User: The target is a RelE/ParE family toxin from a type II toxin-antitoxin system in Acidobacteriota, possibly just one domain of it.

Target sequence: MRRIVFSAEAKSDIRAIPQHIAMNILAAIHRFAEHGIGDVKELRGEAGEKRLRVGDYRVRFTEEHPQTLHIHTVRNRKDAYR

Starting antibody Fv: VH: EVQLVESGGGLIQPGGSLRLSCAASGFILSSNAMSWVRQAPGKGLEWVSVILLLGITLYADSVKGRFTISRDNSKNTLYLQMSSLRAEDTAVYYCARNGLTGDPYWGQGTMVTVSS VL: DIQMTQSPFTLSASVGDRVTITCRASQSISSDLNWYQQKPGKAPKLLIYAASNLESGVPSRFSGSESGTDFTLTISSLQPEDFATYYCQQDYRIETTFGQGTKVEIK

This is the structural model for those sequences.
């Protein structure tokens, strides 16, 4: 399983989200890190940045050596690209 | 059978450090959101800290920078490292399993007294 | 963050009385409100979860209701074992918060 690192902004986003939704998002990040399973797309304009879709939320992240996921933000889809 | 047993409380002088332990049995600690909640003598309940799935830690503003929540998965044990202790940190400290991933469960608590 | 304002702080009542305790959230918390009972020297015990759902093993004289950001715990006929302190708790956010508590005392 890949190592997962959360930015300060991602932690702040998680604090603001209803608890049960936050737990579902963390489970989805875990499944992606472990099995490569998830609704992932590359984002235009940012080298290597991707988003994982979890219900109405978008997890923006990058994949870095050595086998690390850096989680940048966790936002509702209406706020994800602002 | 779920059990949470806190230990490590005691009397400490202001500015001191103390580490609380919470031994969990009957469930896998790392698969659950785990919290510390405290209660000052004669007062209400106050959330202190949580460790979530994937190891994310969050703290109440009153303890941020002074307390560190952690876990040892091989020992199925939760910790609270407290430093720069103040009189207002005097409380019974409870280890708790959050209800979202299973039924909520609380340990019996361990008393921390910060006094000159 | 989310403040829970609980009232009254102290309530004197007799066995058989109907007891009502209220809790107001500083913002919408959906139905993510729990009620706990605590006796001296003991850990809190969950009574009601998700505002109105009775925890397994809790007597049916306990009930919870909500209206907007106002939440109510009701004990329909107070029993000797119900003299305790009651707390509301929001678990809508990860940073959970508690009301200040209501001590129910023997009149």
């Amino acid at each position: 399983m890949r190592r997962i690192v959360f930015s300060a902004e991602a932690k702040s986003d998680i604090r603001a989200i209803p608890q049960h939704i936050a737990m579902n998002i963390l489970a989805a990040i875990h499944r992606f890190a472990e099995h490569g399973i998830g609704d992932v797309k590359e984002l235009r304009g940012e080298a290597g940045e991707k988003r994982l879709r979890v219900g109405d939320y978008r997890v923006r992240f990058t994949e870095e050596h050595p086998q690390t996921l850096h989680i940048h933000t966790v936002r509702n889809r209406k706020d994800a690209y602002r | 059978e779920v059990q949470l047993v806190e230990s490590g409380g005691g009397l400490i002088q202001p500015g001191g450090s103390l580490r609380l332990s919470c031994a969990a049995s009957g469930f896998i600690l790392s698969s659950n959101a785990m919290s510390w909640v405290r209660q000052a003598p004669g007062k209400g309940l106050e959330w202190v800290s949580v460790i979530l799935l994937l190891g994310i830690t969050l703290y109440a503003d009153s303890v941020k920078g002074r307390f560190t929540i952690s876990r040892d998965n091989s020992k199925n044990t939760l910790y609270l490292q407290m430093s720069s202790l103040r009189a207002e940190d005097t409380a019974v400290y409870y280890c708790a399993r959050n209800g979202l991933t299973g039924d909520p469960y609380w340990g019996q608590g361990t008393m921390v007294t910060v006094s000159s | 963050d989310i403040q829970m304002t609980q009232s009254p702080f102290t309530l004197s009542a007799s066995v058989g009385d109907r007891v009502t305790i209220t809790c107001r959230a500083s913002q919408s918390i959906s139905s993510d409100l729990n009620w706990y009972q605590q006796k001296p020297g003991k850990a809190p015990k969950l009574l009601i979860y998700a505002a109105s759902n009775l925890e397994s093993g809790v007597p049916s004289r306990f009930s919870g209701s909500e209206s907007g950001t106002d939440f109510t715990l009701t004990i329909s006929s107070l029993q000797p074992e119900d003299f305790a302190t009651y707390y509301c708790q929001q678990d809508y956010r990860i940073e959970t918060t508690f009301g200040q508590g209501t001590k129910v005392e023997i009149k």

How does the antibody sit?

Model: The structures are predictions, and each effect on binding is a model's judgment of the interface, not a measurement. Numbering is sequential along each chain. Antibody residues carry VH or VL, and unlabelled residues are the target's.

In CDR-H2, VH L52, L53, L54 and I56 cover a hydrophobic surface formed by strand residues I4 and F6 and helix residues including M23, L26 and I29. CDR-L3 follows the stretch from I14 to Q19, with VL E95 forming a salt bridge to R15. CDR-H3 reaches Q19 and M23.

User: What happens with VH L54V and VL I94Q?

Model: Predicted affinity falls. The shorter VH V54 no longer reaches I29, and polar VL Q94 keeps Q19 but loses I14. Both swaps give up hydrophobic contact, so either could be responsible.

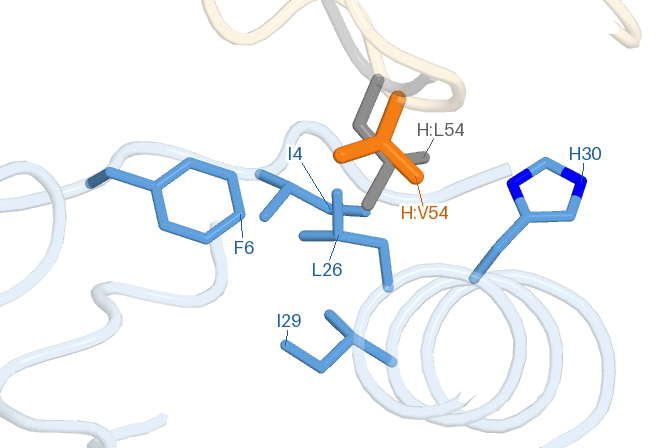
VH L54V beside target I4, F6, L26, I29 and H30, with the old side chain gray, the new one orange and target residues blue. In every panel, a dashed line is a polar contact in that particular model; only those that persist from model to model count as bonds in the text.

User: And VL I94G alone?

Model: The modelled interface deteriorates sharply, and the antibody cannot be placed reliably. Glycine removes the side chain that lay against I14 and Q19, probably leaving a gap and loosening the loop.

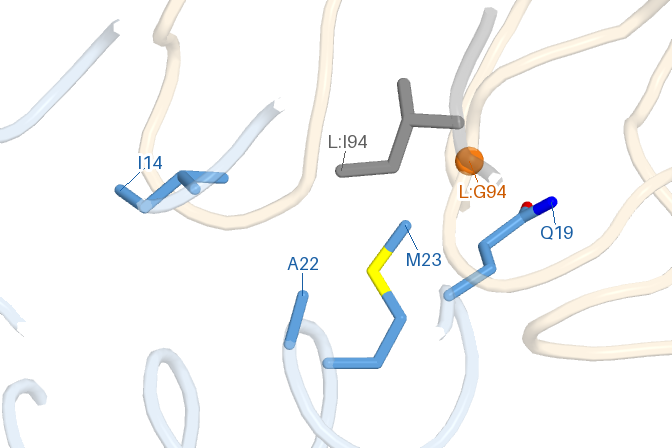
VL I94G overlaid on the earlier pose, with target I14, Q19, A22 and M23.

User: What about VH N98H?

Model: This is expected to reduce affinity greatly. VH N98 in CDR-H3 hydrogen-bonds to Q19. The bulkier histidine ring may not fit there, but the variant has no dependable pose to confirm that.

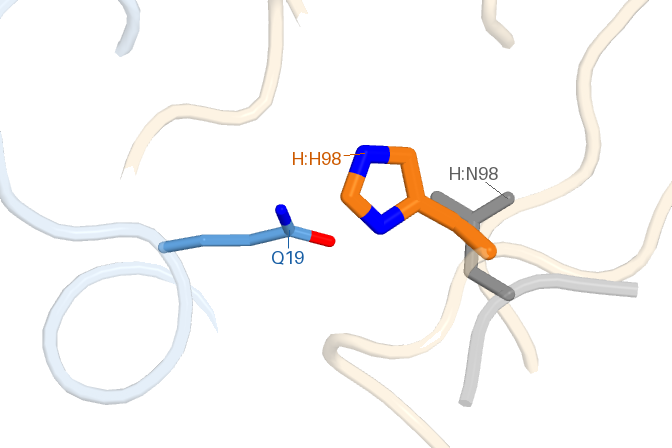
VH N98H overlaid on the earlier pose, with target Q19.

User: How do VL D32Y and VL E95R fare?

Model: The modelled interface improves, and this becomes the working design. In CDR-L1, VL D32 only grazed H20, whereas tyrosine rests against it. VL R95 gives up the salt bridge and makes no lasting contact, while VH T57 gains a backbone hydrogen bond to R15. The swaps share the credit, but the salt bridge appears dispensable.

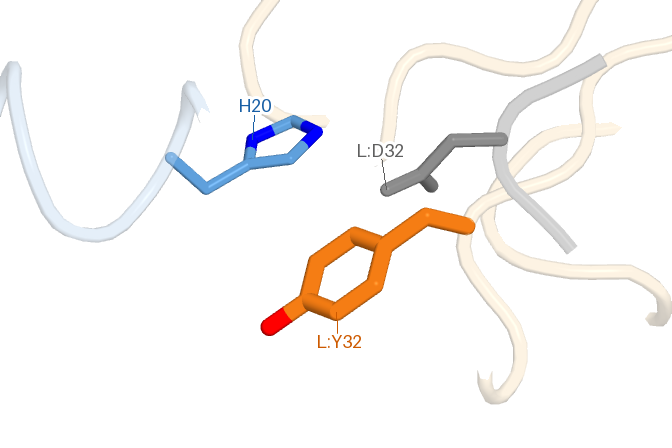
VL D32Y beside target H20.

User: Next, VH A33K, VH L53M, VH L100T and VL D91H?

Model: Predicted affinity falls steeply. VH K33 trades M23 for a hydrogen bond to Q19, while VH N98 and VL R93 lose their bonds to that residue. VH M53 loses M23, VH T100 loses H20, and VL H91 stays marginal. The lysine may displace Q19's other partners, though no swap is isolated.

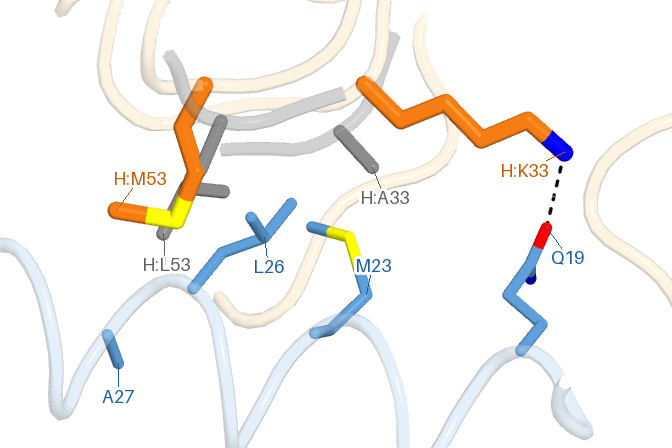
VH L53M and VH A33K with target Q19, M23, L26 and A27.

User: What does VH I56V do?

Model: It is expected to reduce affinity substantially. Isoleucine spans F6, I14 and L26, but valine, one carbon smaller, keeps only F6. Hydrogen bonds from VH T57 to R15 and VL R93 to Q19 also disappear, suggesting that this side chain helps seat the wider interface.

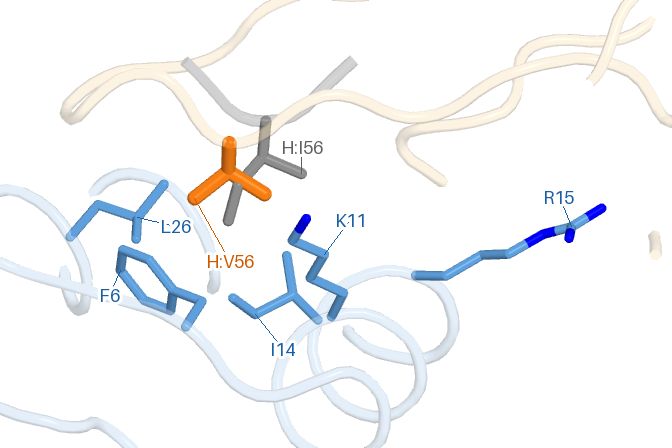
VH I56V with target F6, K11, I14, R15 and L26.

User: And VL I94V?

Model: Predicted affinity falls. In the working design, VL I94 lies against R15 and Q19, and valine retains only Q19. Being branched and hydrophobic seems insufficient without isoleucine's reach.

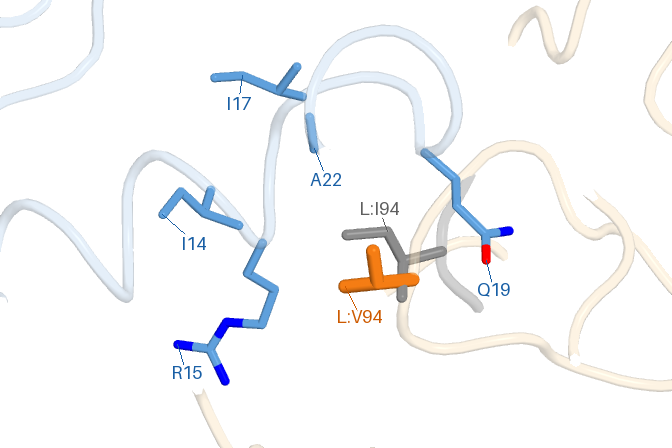
VL I94V with target I14, R15, I17, Q19 and A22.

User: What about VH L54F with VL I94P?

Model: The modelled interface deteriorates markedly. Despite its size, VH F54 misses I29. VL P94 keeps R15 but loses Q19, and neighboring VL R93 loses its backbone bond to Q19. Proline may distort the loop, though the phenylalanine could also contribute.

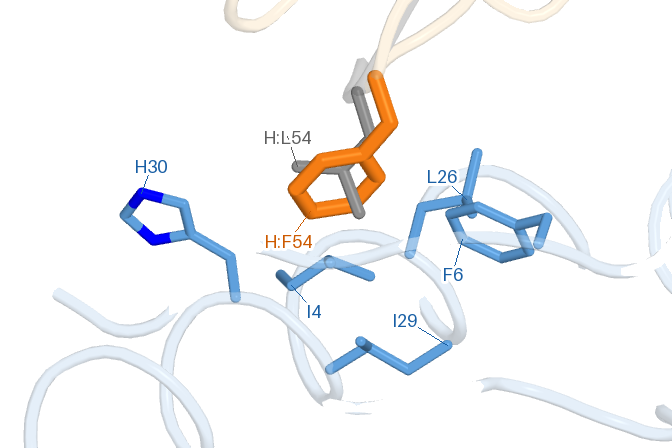
VH L54F with target I4, F6, L26, I29 and H30.

User: How about VH N32A, VH L53Y, VH I56K and VL R93Q?

Model: Predicted affinity falls a long way, and no reliable binding arrangement emerges. VH N32 only skimmed M23, but VH L53 and VH I56 covered hydrophobic surface, and VL R93 bonded to A16 and Q19. Putting charged lysine against F6, I14 and L26 is one plausible cause.

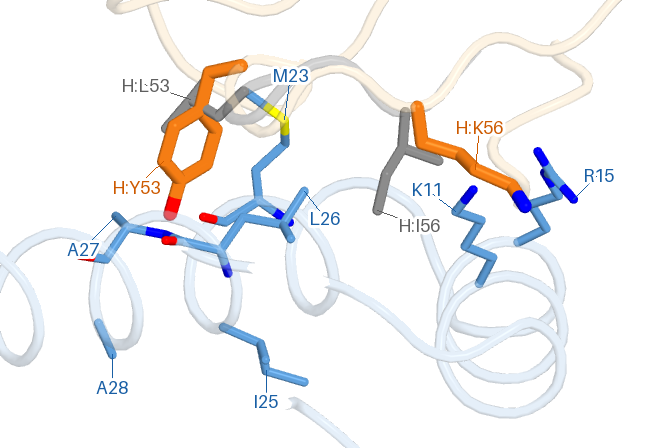
VH L53Y and VH I56K overlaid on the earlier pose, with target K11, R15, M23 and I25 through A28.

User: And VH L52W with VL D91S?

Model: The pair is expected to reduce affinity considerably. Tryptophan keeps M23 and L26, adds A22 and hydrogen-bonds to Q19, as does the backbone of VL S91. However, VH A33 loses M23, VH L53 loses A27, and VH T57 loses its bond to R15. The large ring may gain contacts at its neighbors' expense.

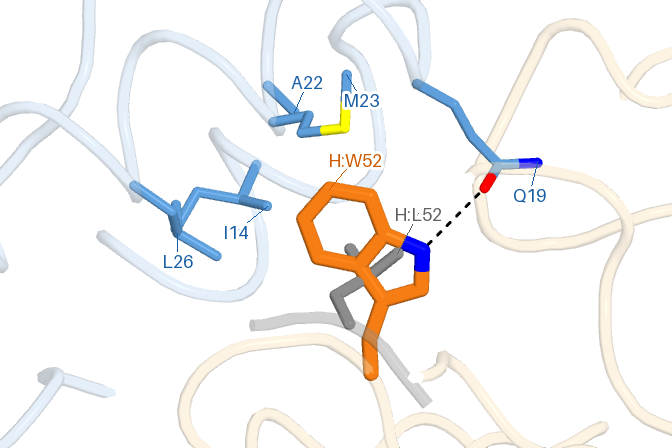
VH L52W with target I14, Q19, A22, M23 and L26.

User: What happens with VH L58V?

Model: Predicted affinity rises, and the swap joins the working design. Leucine and valine both lie against R15, so the contacts don't explain the gain.

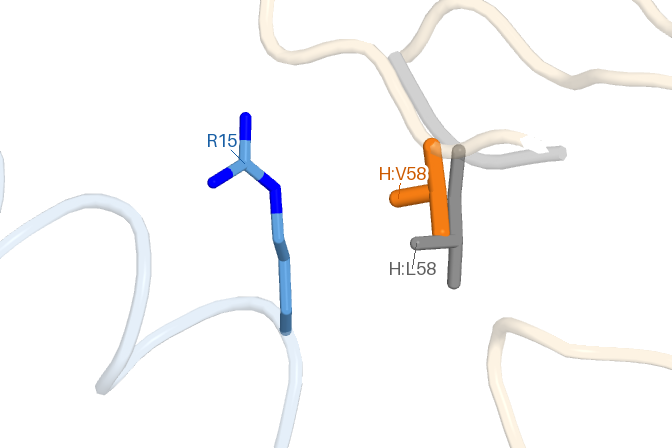
VH L58V beside target R15.

User: Then VH L54I and VL R93Y?

Model: The modelled interface deteriorates severely. VH I54 loses I29, as valine and phenylalanine did. VL Y93 touches A16 but lacks arginine's hydrogen bonds to the A16 backbone and to Q19. Both hydrophobic fit and polar anchoring seem to suffer.

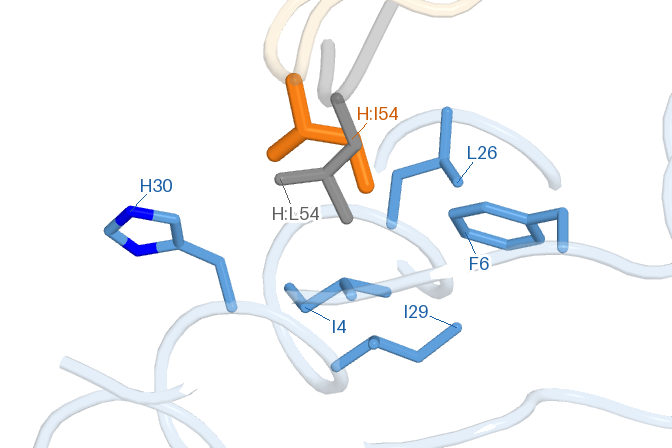
VH L54I with target I4, F6, L26, I29 and H30.

User: What about VH A33T and VL I94S?

Model: These are expected to reduce affinity. VH T33 leaves M23 and only brushes Q19, while the small, polar VL S94 hardly reaches R15 or Q19. Looser packing is the likely cost.

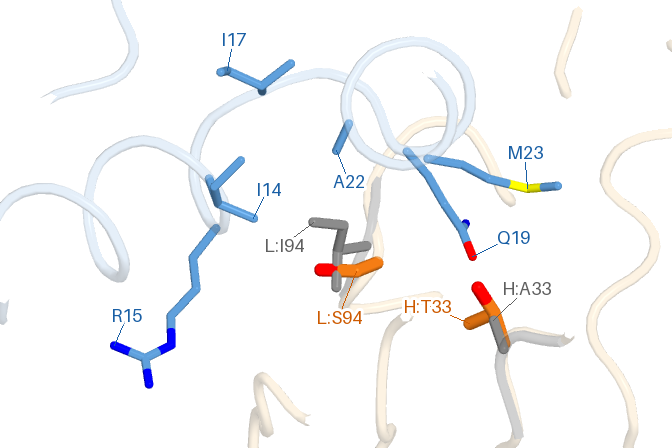
VL I94S and VH A33T with target I14, R15, I17, Q19, A22 and M23.

User: And VH A33D, VH T57S, VL Y92W and VL I94L?

Model: Predicted affinity falls sharply, leaving the pose uncertain. The swaps introduce a charge beside M23 and alter residues that held R15 and the P18 to H20 stretch. Any of these could disturb the fit.

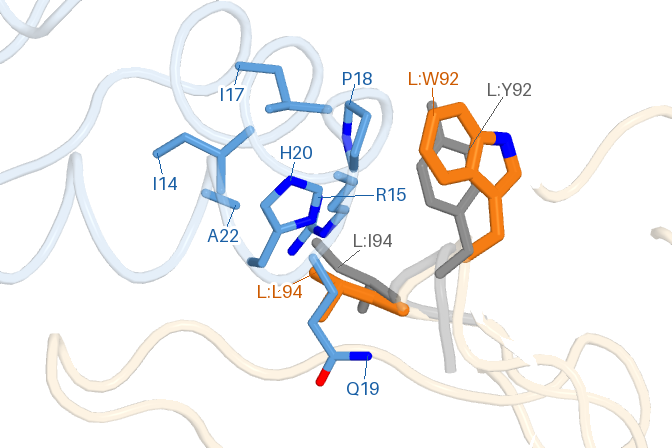
VL I94L and VL Y92W overlaid on the earlier pose, with target I14, R15, I17 through H20 and A22.

User: How does VH L52M fare?

Model: Predicted affinity is about the same, and the working design keeps leucine. Methionine touches M23 and L26 just as leucine does, consistent with their similar size and hydrophobicity.

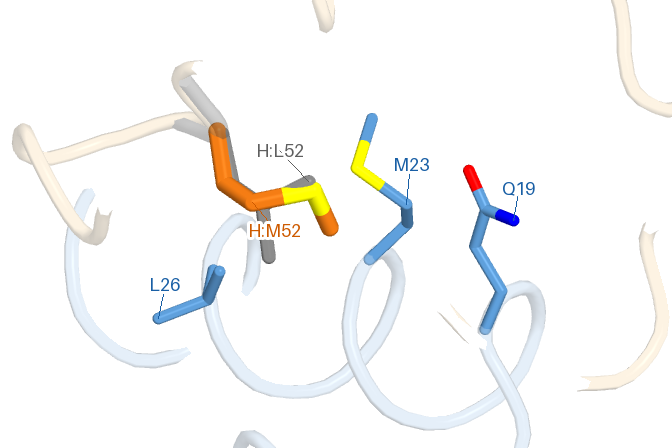
VH L52M with target Q19, M23 and L26.

User: What about VH L53I, VH T57E, VH T101G and VL S30G?

Model: The modelled interface improves, and all four enter the working design. VH I53 keeps M23, L26 and A27, VH E57 keeps the backbone bond to R15, and neither glycine position has a stable target contact before or after. VH I56 exchanges L26 for R15, while VH A33 and VH L52 lose M23. Glutamate may suit the positive charge of R15, but no salt bridge appears, and the source of the gain is unclear.

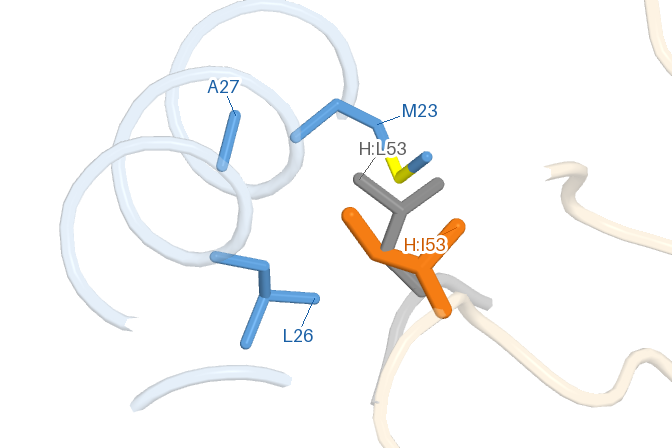
VH L53I with target M23, L26 and A27.

User: And VH V58L, VL Y32W, VL D91H and VL R93K?

Model: Predicted affinity falls. VL W32 still touches H20 but lacks the hydrogen bond tyrosine now makes there. VL K93 loses the bonds to A16 and Q19, while VL H91 keeps its backbone bond to Q19. VH L58 still meets R15, but reverses a favorable swap. Several losses may add up.

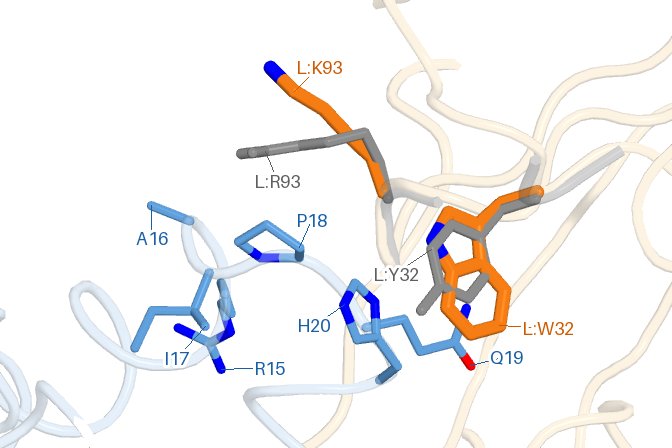
VL R93K and VL Y32W with target R15 through H20.

User: What about VH I53L with VL Y32L?

Model: The modelled interface holds roughly level, so neither swap is kept. VH L53 covers the same residues as isoleucine. VL L32 touches H20 without a hydrogen bond, while VH A33 and VH L52 regain M23. That bond may be optional, or the changes may offset each other.

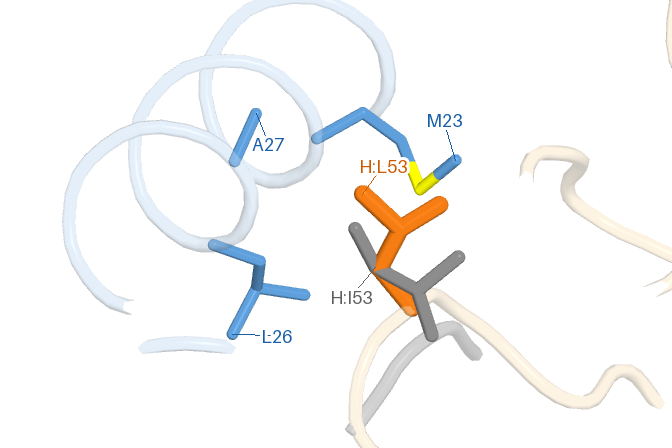
VH I53L with target M23, L26 and A27.

User: Which design comes out best?

Model: The one carrying VH L53I, T57E, L58V and T101G with VL S30G, D32Y and E95R. Its interface is confidently modelled, and its predicted affinity is far above that of the start.

Final sequences: VH: EVQLVESGGGLIQPGGSLRLSCAASGFILSSNAMSWVRQAPGKGLEWVSVILILGIEVYADSVKGRFTISRDNSKNTLYLQMSSLRAEDTAVYYCARNGLGGDPYWGQGTMVTVSS VL: DIQMTQSPFTLSASVGDRVTITCRASQSIGSYLNWYQQKPGKAPKLLIYAASNLESGVPSRFSGSESGTDFTLTISSLQPEDFATYYCQQDYRIRTTFGQGTKVEIK

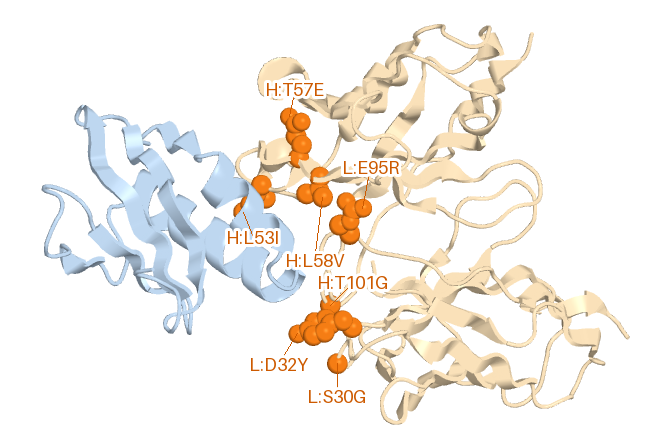
The final complex, with the target pale blue, the binder pale orange and side chains that differ from the start as orange spheres.

User: So what does this target want from a binder?

Model: The predictions favor closely fitted aliphatic side chains on its hydrophobic surface. VH I56 should stay isoleucine to reach F6 and I14. VH L54 is the only residue tried there that reaches I29, although its replacements always came with other swaps. Leucine or methionine suits VH 52, leucine or isoleucine suits VH 53, and valine is preferred at VH 58 beside R15.

Along I14 to H20, they favor VL I94 for packing, VL R93 for hydrogen bonds to A16 and Q19, and the backbone bonds of VL D91 and VL Y92 to Q19. Tyrosine or perhaps leucine at VL 32 covers H20, and a salt bridge to R15 appears unnecessary.

They argue against shortening VH I56 or VL I94 and against histidine at VH 98. With less certainty, since those swaps came in groups, they also disfavor replacing VL R93, enlarging VH A33, and putting charges or aromatic rings on the hydrophobic face of CDR-H2.